Antibody Fv edits against an XRE family transcriptional regulator

The target, an XRE family transcriptional regulator from Bacillota (possibly one domain of it), has the sequence: MLGTRIAALRREAGLSQAELAQRLQVSPSALGMYEQERREPSMQTLVKLSRELGVTTDYLLTGTPAEKERAELEEMLLGRIRAADQRLEQRRERPFSREELAVLFAAMLMEE

The starting antibody Fv is: VH: EVQLVESGGGLVQPGGSLRLSCAASGYTFSNYLINWVRQAPGKGLEWMGWIFVEFARTIYADSVKGRFTFSLDTSKSTAYLQMNSLRAEDTAVYYCARTKKFFVLGYWGQGTLVTVSS VL: DIQMTQSPSSLSASVGDRVTITCKASQNINSWLAWYQQKPGKAPKALIYSASTLLSGVPYRFSGSGSGTDFTLTISSLQPEDFATYYCQQSYDFAFTFGQGTKVEIK

A model of the two together, with the target as the first chain:
């Protein structure tokens, strides 16, 4: 399902596999394997796919295309981020960077 | 098929050290959290912490912070739990578990027994 | 840390009974709660995430409800394979915590 969504969105954007692979900084064969579901992309690559294809990571991972569902999920995650910052301070842990939080957010949405 | 296999459990004396391994397969190792969870004989589950493989970022439970360390060998798709200054109360079955959606622990290894005894 | 308290600690029931297990969080965790089943000598198995969403392959007799601080796992008609220990677990905080467990035994 992830692979077919990537392929469909790429075609909708008018991009060849080689063109999208260049934007993602992966080989065209790696992108081909992602689309064929022969290889799972890294979370960093999923975030780049989201940006380049103009969709949320939650749509890529779940196929659920609802603005209200996205807004509810984002609100839940923002509430969690605030609580996590408070808990990290109490635990004398360093805060998560924006990149770490973005990749944790993507990992939280992974279907299996 | 996602699989997690713990190894390295055994008998160790108080004050000793032991390293557990969690060999992962069937998925892209870097994309997920590996959690360590232990269960003392006849007791409930105790979360010990997790490592997010992509950044090697760790969060530890207070009960193990300072004595136990999580680490990785990404070339072997393996997570490690280094346990130091072991005590009798560390006797437990140790599990590794990988997250699914909303951080539910959807995949578990079979567990490995650590016994801390004189 | 967020404390999770389960009730009861154990219960006895017969096949066909409706079984209800509760879990209370020490603070609001919205719906970031999972339920696990564990049989003796086995690893836990996830049943429910997000308070009420069943994992694939979990029988529909299992259901979860609640939000905020009070959560319930219900087994609508207990089957022989359901005699096990059940755990709730919050993932609202980055430091996850489990409840102490509820053992469901044959009456």
């Amino acid at each position: 399902m992830l692979g077919t969504r990537i392929a469909a969105l790429r075609r909708e954007a008018g991009l060849s596999q080689a063109e999208l692979a260049q934007r993602l900084q992966v080989s065209p064969s790696a992108l081909g394997m992602y689309e064929q579901e022969r290889r799972e992309p890294s979370m960093q690559t999923l975030v780049k796919l989201s940006r380049e294809l103009g969709v949320t990571t939650d749509y890529l991972l779940t196929g659920t295309p609802a603005e209200k569902e996205r807004a509810e999920l984002e609100e839940m995650l923002l509430g969690r981020i605030r609580a996590a910052d408070q808990r990290l301070e109490q635990r004398r842990e360093r805060p998560f960077s924006r990149e770490e939080l973005a990749v944790l957010f993507a990992a939280m949405l992974m279907e299996e | 098929e996602v699989q997690l296999v713990e190894s390295g459990g055994g008998l160790v004396q108080p004050g000793g050290s032991l390293r557990l391994s969690c060999a992962a397969s069937g998925y892209t190792f870097s994309n997920y959290l590996i959690n360590w969870v232990r269960q003392a004989p006849g007791k409930g589950l105790e979360w010990m912490g997790w490592i997010f493989v992509e950044f090697a970022r760790t969060i530890y439970a207070d009960s193990v912070k300072g004595r136990f360390t999580f680490s990785l060998d990404t070339s072997k798709s393996t997570a490690y739990l280094q346990m130091n200054s072991l005590r009798a109360e560390d006797t437990a079955v140790y599990y590794c578990a990988r997250t699914k959606k909303f951080f539910v622990l959807g995949y578990w290894g079979q567990g490995t027994l650590v016994t801390v005894s004189s | 840390d967020i404390q999770m308290t389960q009730s009861p600690s154990s219960l006895s029931a017969s096949v066909g009974d409706r079984v209800t297990i509760t879990c209370k969080a020490s603070q609001n965790i919205n719906s970031w709660l999972a339920w696990y089943q564990q049989k003796p000598g086995k690893a836990p198995k996830a049943l429910i995430y997000s308070a009420s969403t069943l994992l694939s392959g979990v029988p529909y007799r299992f259901s979860g409800s609640g939000s905020g601080t009070d959560f319930t796992l219900t087994i609508s008609s207990l089957q022989p394979e359901d005699f096990a220990t059940y755990y709730c677990q919050q993932s609202y905080d980055f430091a996850f915590t489990f409840g102490q467990g509820t053992k469901v035994e044959i009456k």

The site lies in the target's C-terminal region. Its helices present hydrophobic side chains, including Leu77, Val103, Leu104 and Met108, alongside Arg80, Arg87, Arg91 and Glu100. A loop contributes Glu93 to Phe96, and the chain ends in Met110, Glu111 and Glu112.

Antibody residues carry H: (heavy) or L: (light) and are numbered sequentially along each chain; residues without a prefix belong to the target. All structures and outcomes here are computed, and none has been measured. Each candidate is built on, and compared with, the current lead, initially the starting Fv.

1. H:R57V/H:K100G/H:F102R gives a predicted loss. In the starting Fv, H:Arg57 of CDR-H2 forms a salt bridge with Glu100 and hydrogen-bonds to the Arg94 backbone, neither of which a valine side chain can do. In CDR-H3, H:Lys100 rests on Glu112 and H:Phe102 on Leu73, where arginine would put a charge against a hydrophobic surface. The candidate has no reliable pose, so these explanations remain inferences.

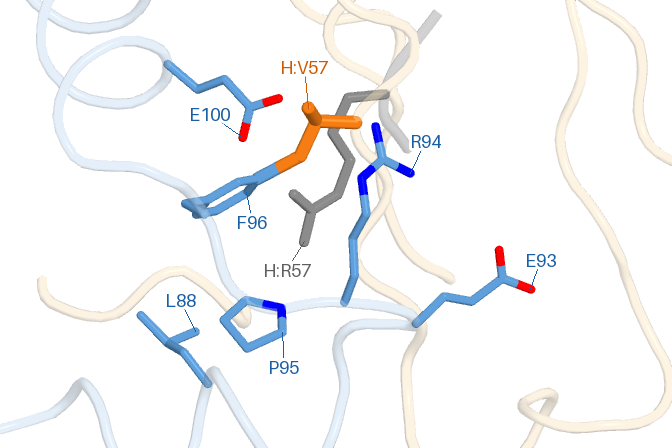
H:R57V near Arg94, Phe96 and Glu100, with the old side chain in gray, the new one in orange and target residues in blue. Dashes in these pictures mark polar contacts in a single prediction; the discussion ignores those that don't recur across predictions.

2. With H:F52Y/H:F55P, the modelled interface improves. In CDR-H2, H:Tyr52 keeps the Val103 contact but gives up Leu104 and Ala107, while H:Leu33 and H:Trp50 now reach Leu104. H:Pro55 covers Glu99, Glu100 and Val103 as phenylalanine did, and may stiffen the loop. Neither edit can be credited alone, and both pass into the current lead.

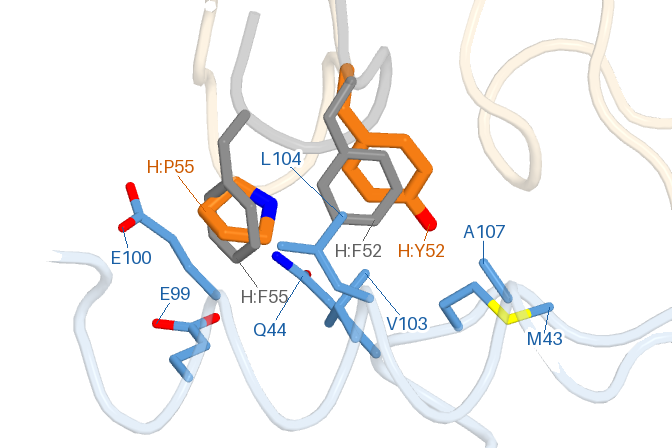
H:F52Y and H:F55P beside Glu99, Glu100, Val103, Leu104 and Ala107.

3. L:Y92F/L:F94L in CDR-L3 brings a large predicted loss. In the current lead, L:Tyr92 lies against Gly79, Arg80 and Ala83, and L:Phe94 sits among Ala84, Phe96, Leu104 and Phe105. The edits remove a hydroxyl and an aromatic ring, respectively. Leucine may fill that hydrophobic hollow less well, but no dependable pose emerges to show it.

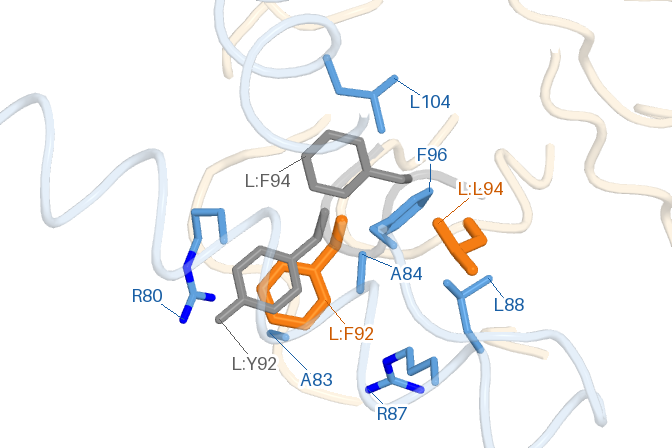
L:Y92F and L:F94L with Arg80, Ala84, Phe96 and Leu104.

4. The modelled interface deteriorates sharply with H:R57L/L:D93G, and the Fv cannot be placed with confidence. Leucine offers no replacement for the bonds from H:Arg57 to Glu100 and the Arg94 backbone. L:Asp93 contacts only Ala83 at this stage, although glycine could also loosen CDR-L3.

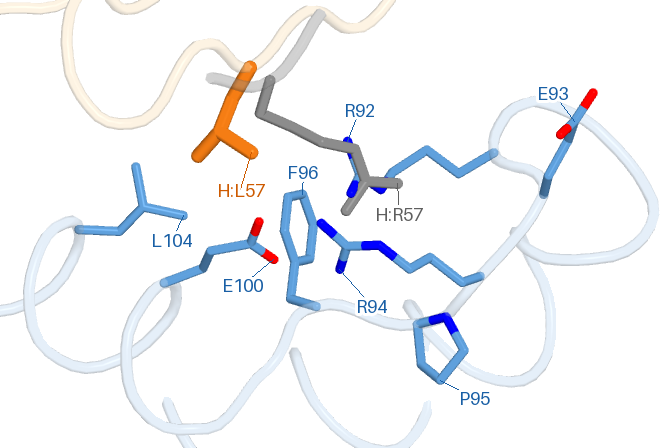
H:R57L near Arg94, Phe96 and Glu100.

5. H:Y52F/L:F94D results in a predicted loss. The restored H:Phe52 reaches Glu100 and Leu104 as well as Val103. L:Asp94 gains a salt bridge with Arg87 and stays by Phe96, but loses the ring's contacts with Arg80, Leu104 and Phe105. The new charge pair may be poor compensation for that packing, though the reversal at H:52 could also contribute.

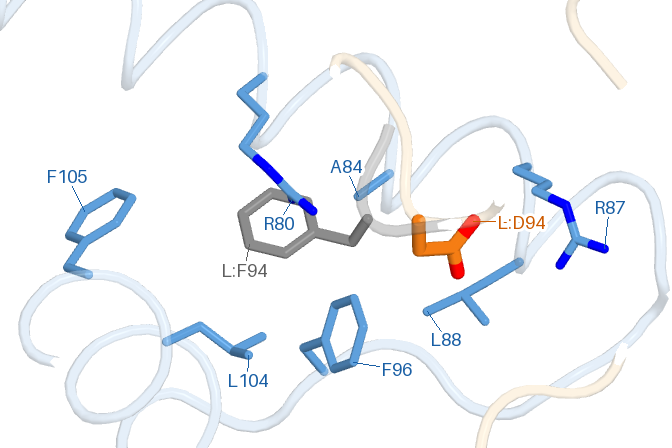
L:F94D among Ala84, Arg87, Phe96 and Leu104.

6. H:F103Y/L:Y92M yields a predicted gain. In CDR-H3, H:Tyr103 keeps Met108, trades Ala107 for Arg80 and hydrogen-bonds to the Leu104 backbone. L:Met92 retains Gly79 and Ala83 but loses the backbone hydrogen bond to Arg80. Nearby, H:Phe102 gains packing on Met108. The source of the benefit is unresolved, and the current lead takes both edits.

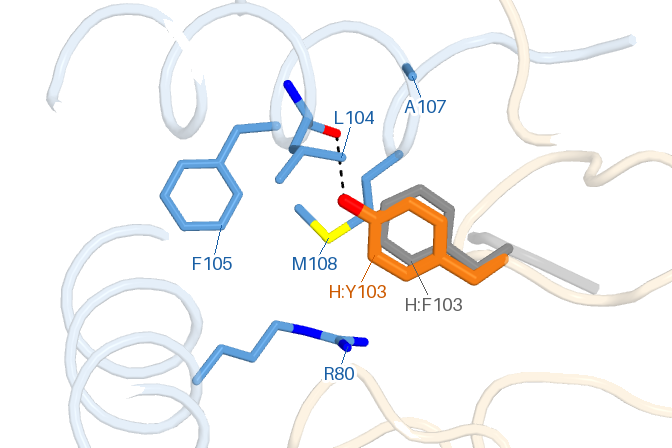
H:F103Y beside Arg80, Leu104, Ala107 and Met108.

7. Under H:E54A/H:Y103F/L:A95I, the modelled interface improves. H:Ala54 drops the glutamate's contact with Gln44 and only grazes Val103, removing a negative charge from a loop that faces Glu99 and Glu100. H:Phe103 returns to Leu104, Ala107 and Met108, so the tyrosine's hydrogen bond appears dispensable. L:Ile95 extends the Arg87 contact to Arg91, plausibly along the arginines' aliphatic stems. The edits are carried forward together as the current lead.

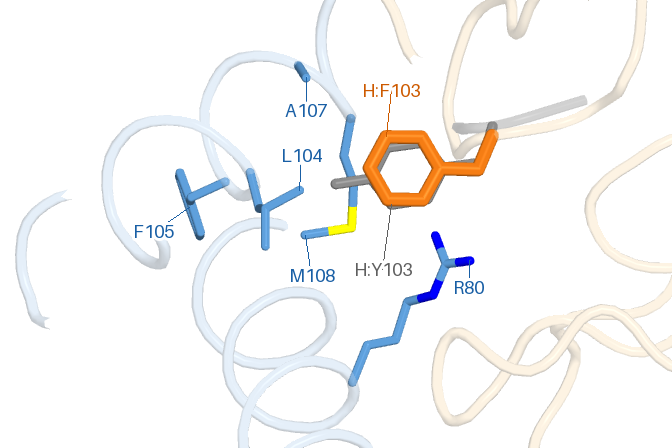
H:Y103F with Arg80, Leu104, Ala107 and Met108.

8. A large predicted loss follows H:R57K/H:Y107G. H:Lys57 still touches Phe96 and Glu100, but lacks the salt bridge and the hydrogen bonds that arginine now makes to the Arg94 and Pro95 backbones. This suggests that the branched guanidinium group matters beyond its charge. H:Tyr107 only brushes Glu112, yet replacing it with glycine could also unsettle CDR-H3.

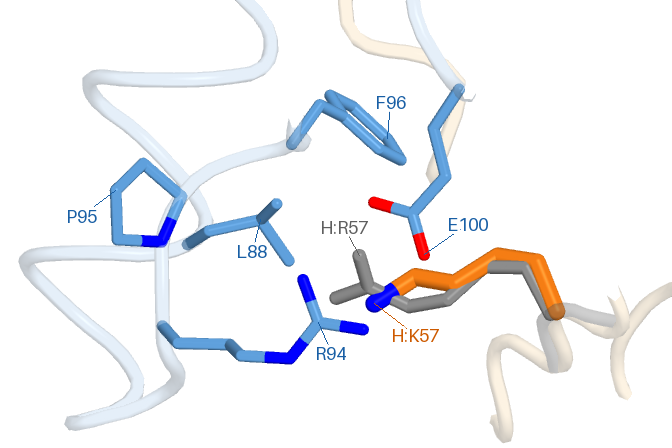
H:R57K near Arg94, Pro95, Phe96 and Glu100.

9. H:R57L/H:F102K makes the modelled interface deteriorate severely, leaving no credible pose. Leucine again removes the polar group that engages Glu100 and the target loop. Lysine replaces a ring lying on Leu73, Leu77 and Met108, a surface probably ill suited to a charge.

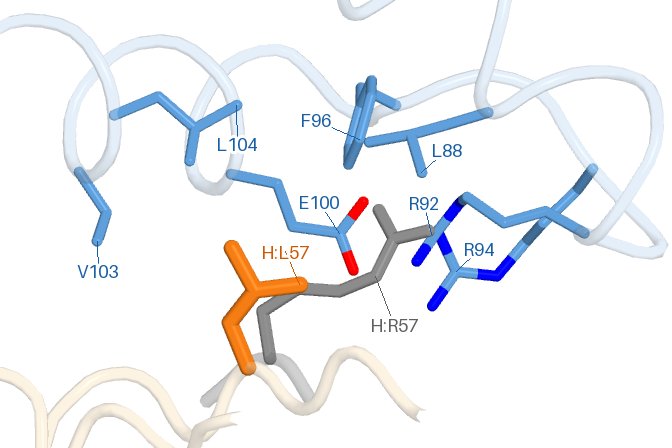
H:R57L with Arg94, Phe96, Glu100 and Leu104.

10. For H:F103M/L:D93S, the predicted loss is large. H:Met103 holds Leu104 and Met108 but exchanges Ala107 for Arg80. L:Ser93 stays against Ala83 and Arg87 without the salt bridge that aspartate makes to Arg87 in the current lead. Most contacts survive, so the missing charge and flat ring may matter more than simple proximity.

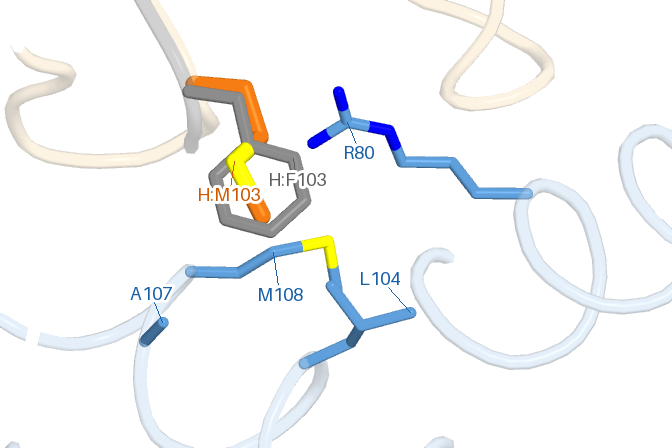
H:F103M near Leu104, Ala107 and Met108, with the old binder laid onto the new pose.

11. The modelled interface deteriorates markedly with H:R57P/L:W32Y. H:Pro57 touches Phe96 and Glu100 but makes none of arginine's polar bonds. In CDR-L1, the smaller L:Tyr32 keeps Arg80 and loses Met76 and Leu77, while H:Phe102 comes away from Leu73 and Leu77. Polar anchoring and hydrophobic cover thus shrink together, and either could be responsible.

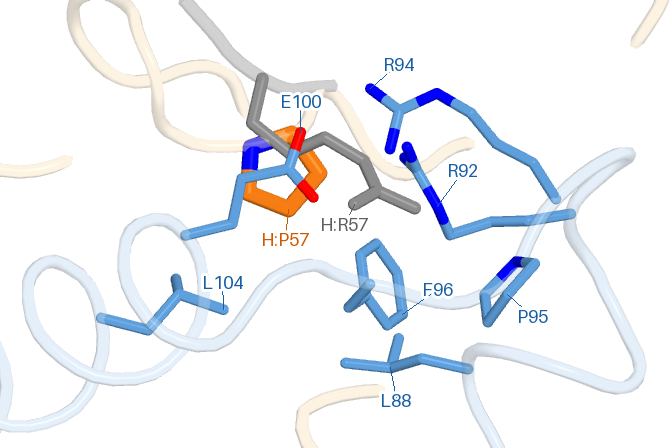
H:R57P beside Arg94, Pro95, Phe96 and Glu100.

12. H:R98P/L:I95F produces a substantial predicted loss. Proline at the base of CDR-H3 removes a hydrogen bond to the Glu112 backbone, and H:Lys101 loses its backbone pairing with Met110, consistent with a distorted loop. L:Phe95 adds Leu88 to the Arg87 and Arg91 contacts, but any benefit is outweighed.

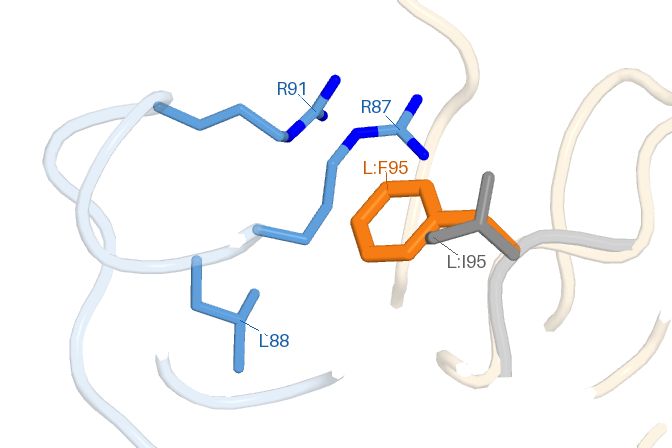
L:I95F with Arg87, Leu88 and Arg91, the old binder being laid onto the new pose.

13. With H:F103L/L:D93Q/L:I95D, the modelled interface deteriorates steeply. H:Leu103 leaves Leu104 and Ala107, contacting Arg80 and Met108. L:Gln93 loses the Arg87 salt bridge; L:Asp95 forms one instead but lets go of Arg91, as does the salt bridge from L:Asp1. Relocating the acid evidently does not offset the other changes.

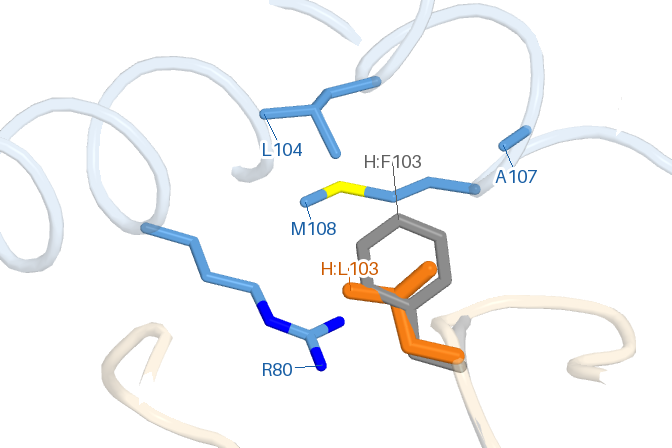
H:F103L near Arg80, Leu104, Ala107 and Met108.

14. H:R57E/H:K101N/L:M92F incurs a heavy predicted loss, with no trustworthy pose. Glutamate at H:57 would face the like-charged Glu100, and asparagine at H:101 cannot keep the salt bridge to Glu111. Both plausibly undermine charge pairing. The effect of a ring at L:92, where methionine touches Ala83, is unknown.

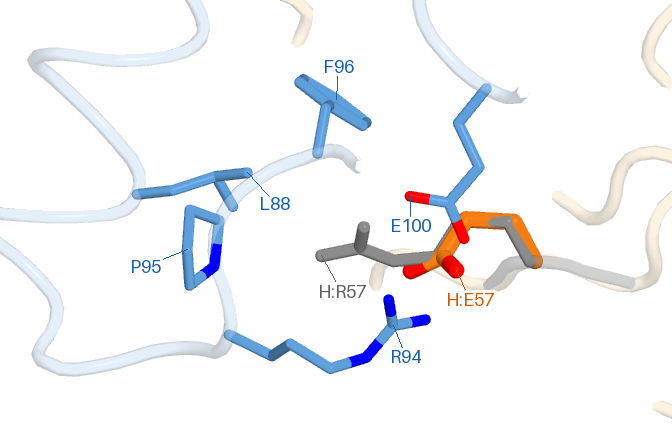
H:R57E near Arg94, Phe96 and Glu100, with the variant laid onto the earlier design's pose.

15. H:T99S/L:D93Y/L:I95V also gives a large predicted loss. H:Ser99 just reaches Glu112, where threonine had no stable target contact. L:Tyr93 packs on Ala83 and Arg87 without a salt bridge, and the shorter L:Val95 loses Arg91. A weaker hold on these arginines is a possible cause, although L:Asp1 picks up a salt bridge to Arg87.

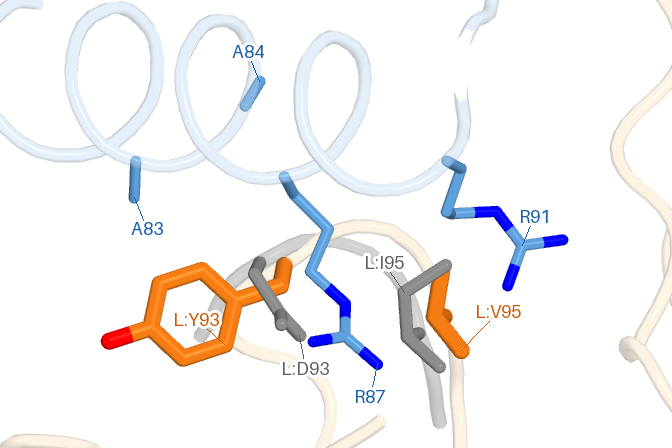
L:D93Y and L:I95V beside Ala83, Arg87 and Arg91.

16. After L:D93F/L:F94V/L:I95V, the modelled interface deteriorates greatly. L:Phe93 only skims Arg87, and L:Val95 retains just Arg91. L:Val94 keeps Ala84 and Phe96 and meets Arg87 and Leu88, but misses Arg80, Ile81, Leu104 and Met108. Valine seems too short to span both helices, and the salt bridge from L:93 disappears at the same time.

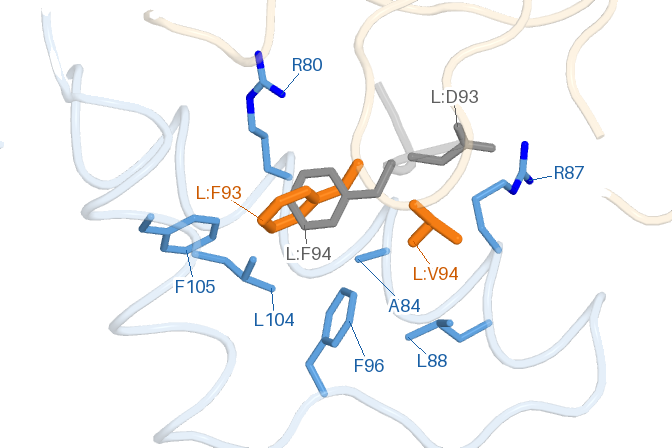
L:D93F and L:F94V among Ala84, Arg87, Phe96 and Leu104, with the old binder laid onto the new pose.

17. H:I59M/H:F102M registers a predicted loss. In CDR-H2, H:Met59 packs on Leu88 and Phe96, where isoleucine made only glancing contacts. H:Met102 keeps its packing and backbone pairing with Met108, but swaps Leu73 and Leu77 for Met76 and loses a backbone hydrogen bond to Arg80. A flexible chain may cover this patch less well than a ring.

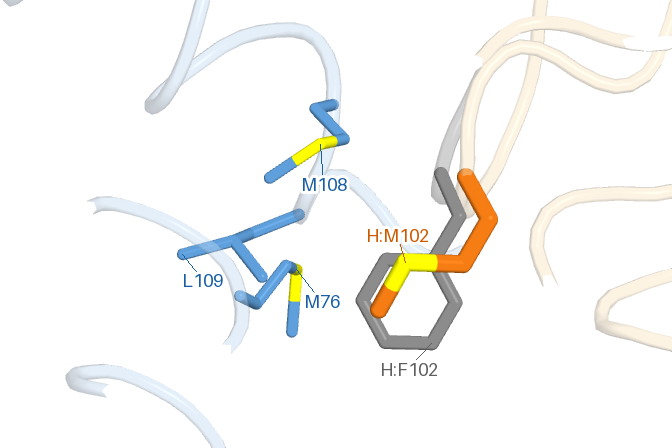
H:F102M near Met76, Met108 and Leu109, with the old binder laid onto the new pose.

18. H:A54V/L:M92Y/L:D93W leads to a large predicted loss. H:Val54, like alanine, scarcely meets Val103. L:Tyr92 trades Ala83 packing for a backbone hydrogen bond to Arg87. L:Trp93 spreads over Arg80, Ala83, Ala84, Arg87 and Phe105, but its position's salt bridge is gone, as is that between H:Asp62 and Arg91. The broader packing apparently fails to repay the lost charge pairs.

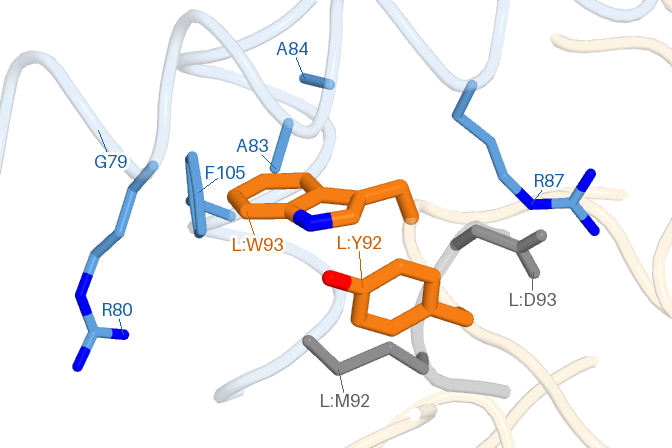
L:M92Y and L:D93W with Arg80, Ala83, Arg87 and Phe105.

The best design overall is candidate 7, which differs from the start by H:F52Y/H:E54A/H:F55P/L:Y92M/L:A95I. It represents a large predicted gain, and its interface is modelled with moderate confidence. Its sequence is: VH: EVQLVESGGGLVQPGGSLRLSCAASGYTFSNYLINWVRQAPGKGLEWMGWIYVAPARTIYADSVKGRFTFSLDTSKSTAYLQMNSLRAEDTAVYYCARTKKFFVLGYWGQGTLVTVSS VL: DIQMTQSPSSLSASVGDRVTITCKASQNINSWLAWYQQKPGKAPKALIYSASTLLSGVPYRFSGSGSGTDFTLTISSLQPEDFATYYCQQSMDFIFTFGQGTKVEIK

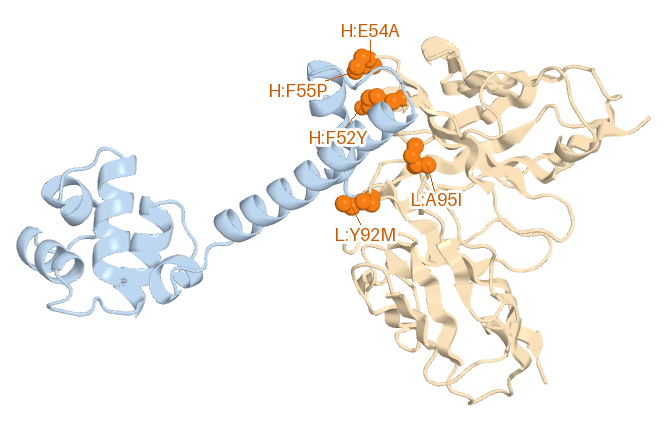
The final complex, with the target in pale blue, the binder in pale orange and side chains that differ from the start as orange spheres.

The predictions favor an aromatic core, although every edit was tested in combination and individual roles are inferred. L:Phe94 spans Ile81, Ala84, Phe96, Leu104 and Met108, while H:Phe103 covers Leu104, Ala107 and Met108. H:Phe102 and L:Trp32 cover the patch around Leu77. Tyrosine is tolerated at H:103, but candidates with aliphatic or charged replacements at H:102, H:103 or L:94 all fare worse.

Around this core, the models favor matched charges: H:Arg57 for Glu100 and the Arg94–Pro95 backbone, L:Asp93 for Arg87, and H:Asp62 and L:Asp1 for Arg91. H:Arg98 and H:Lys101 hold the target's acidic tail. The positions that accept change lie toward the rim, with Tyr, Ala and Pro at H:52, H:54 and H:55, Met at L:92 and Ile at L:95. The predictions argue against replacing H:Arg57, even with lysine, exchanging L:Asp93 for a neutral or bulky residue, shrinking the core rings, or placing proline at the base of CDR-H3.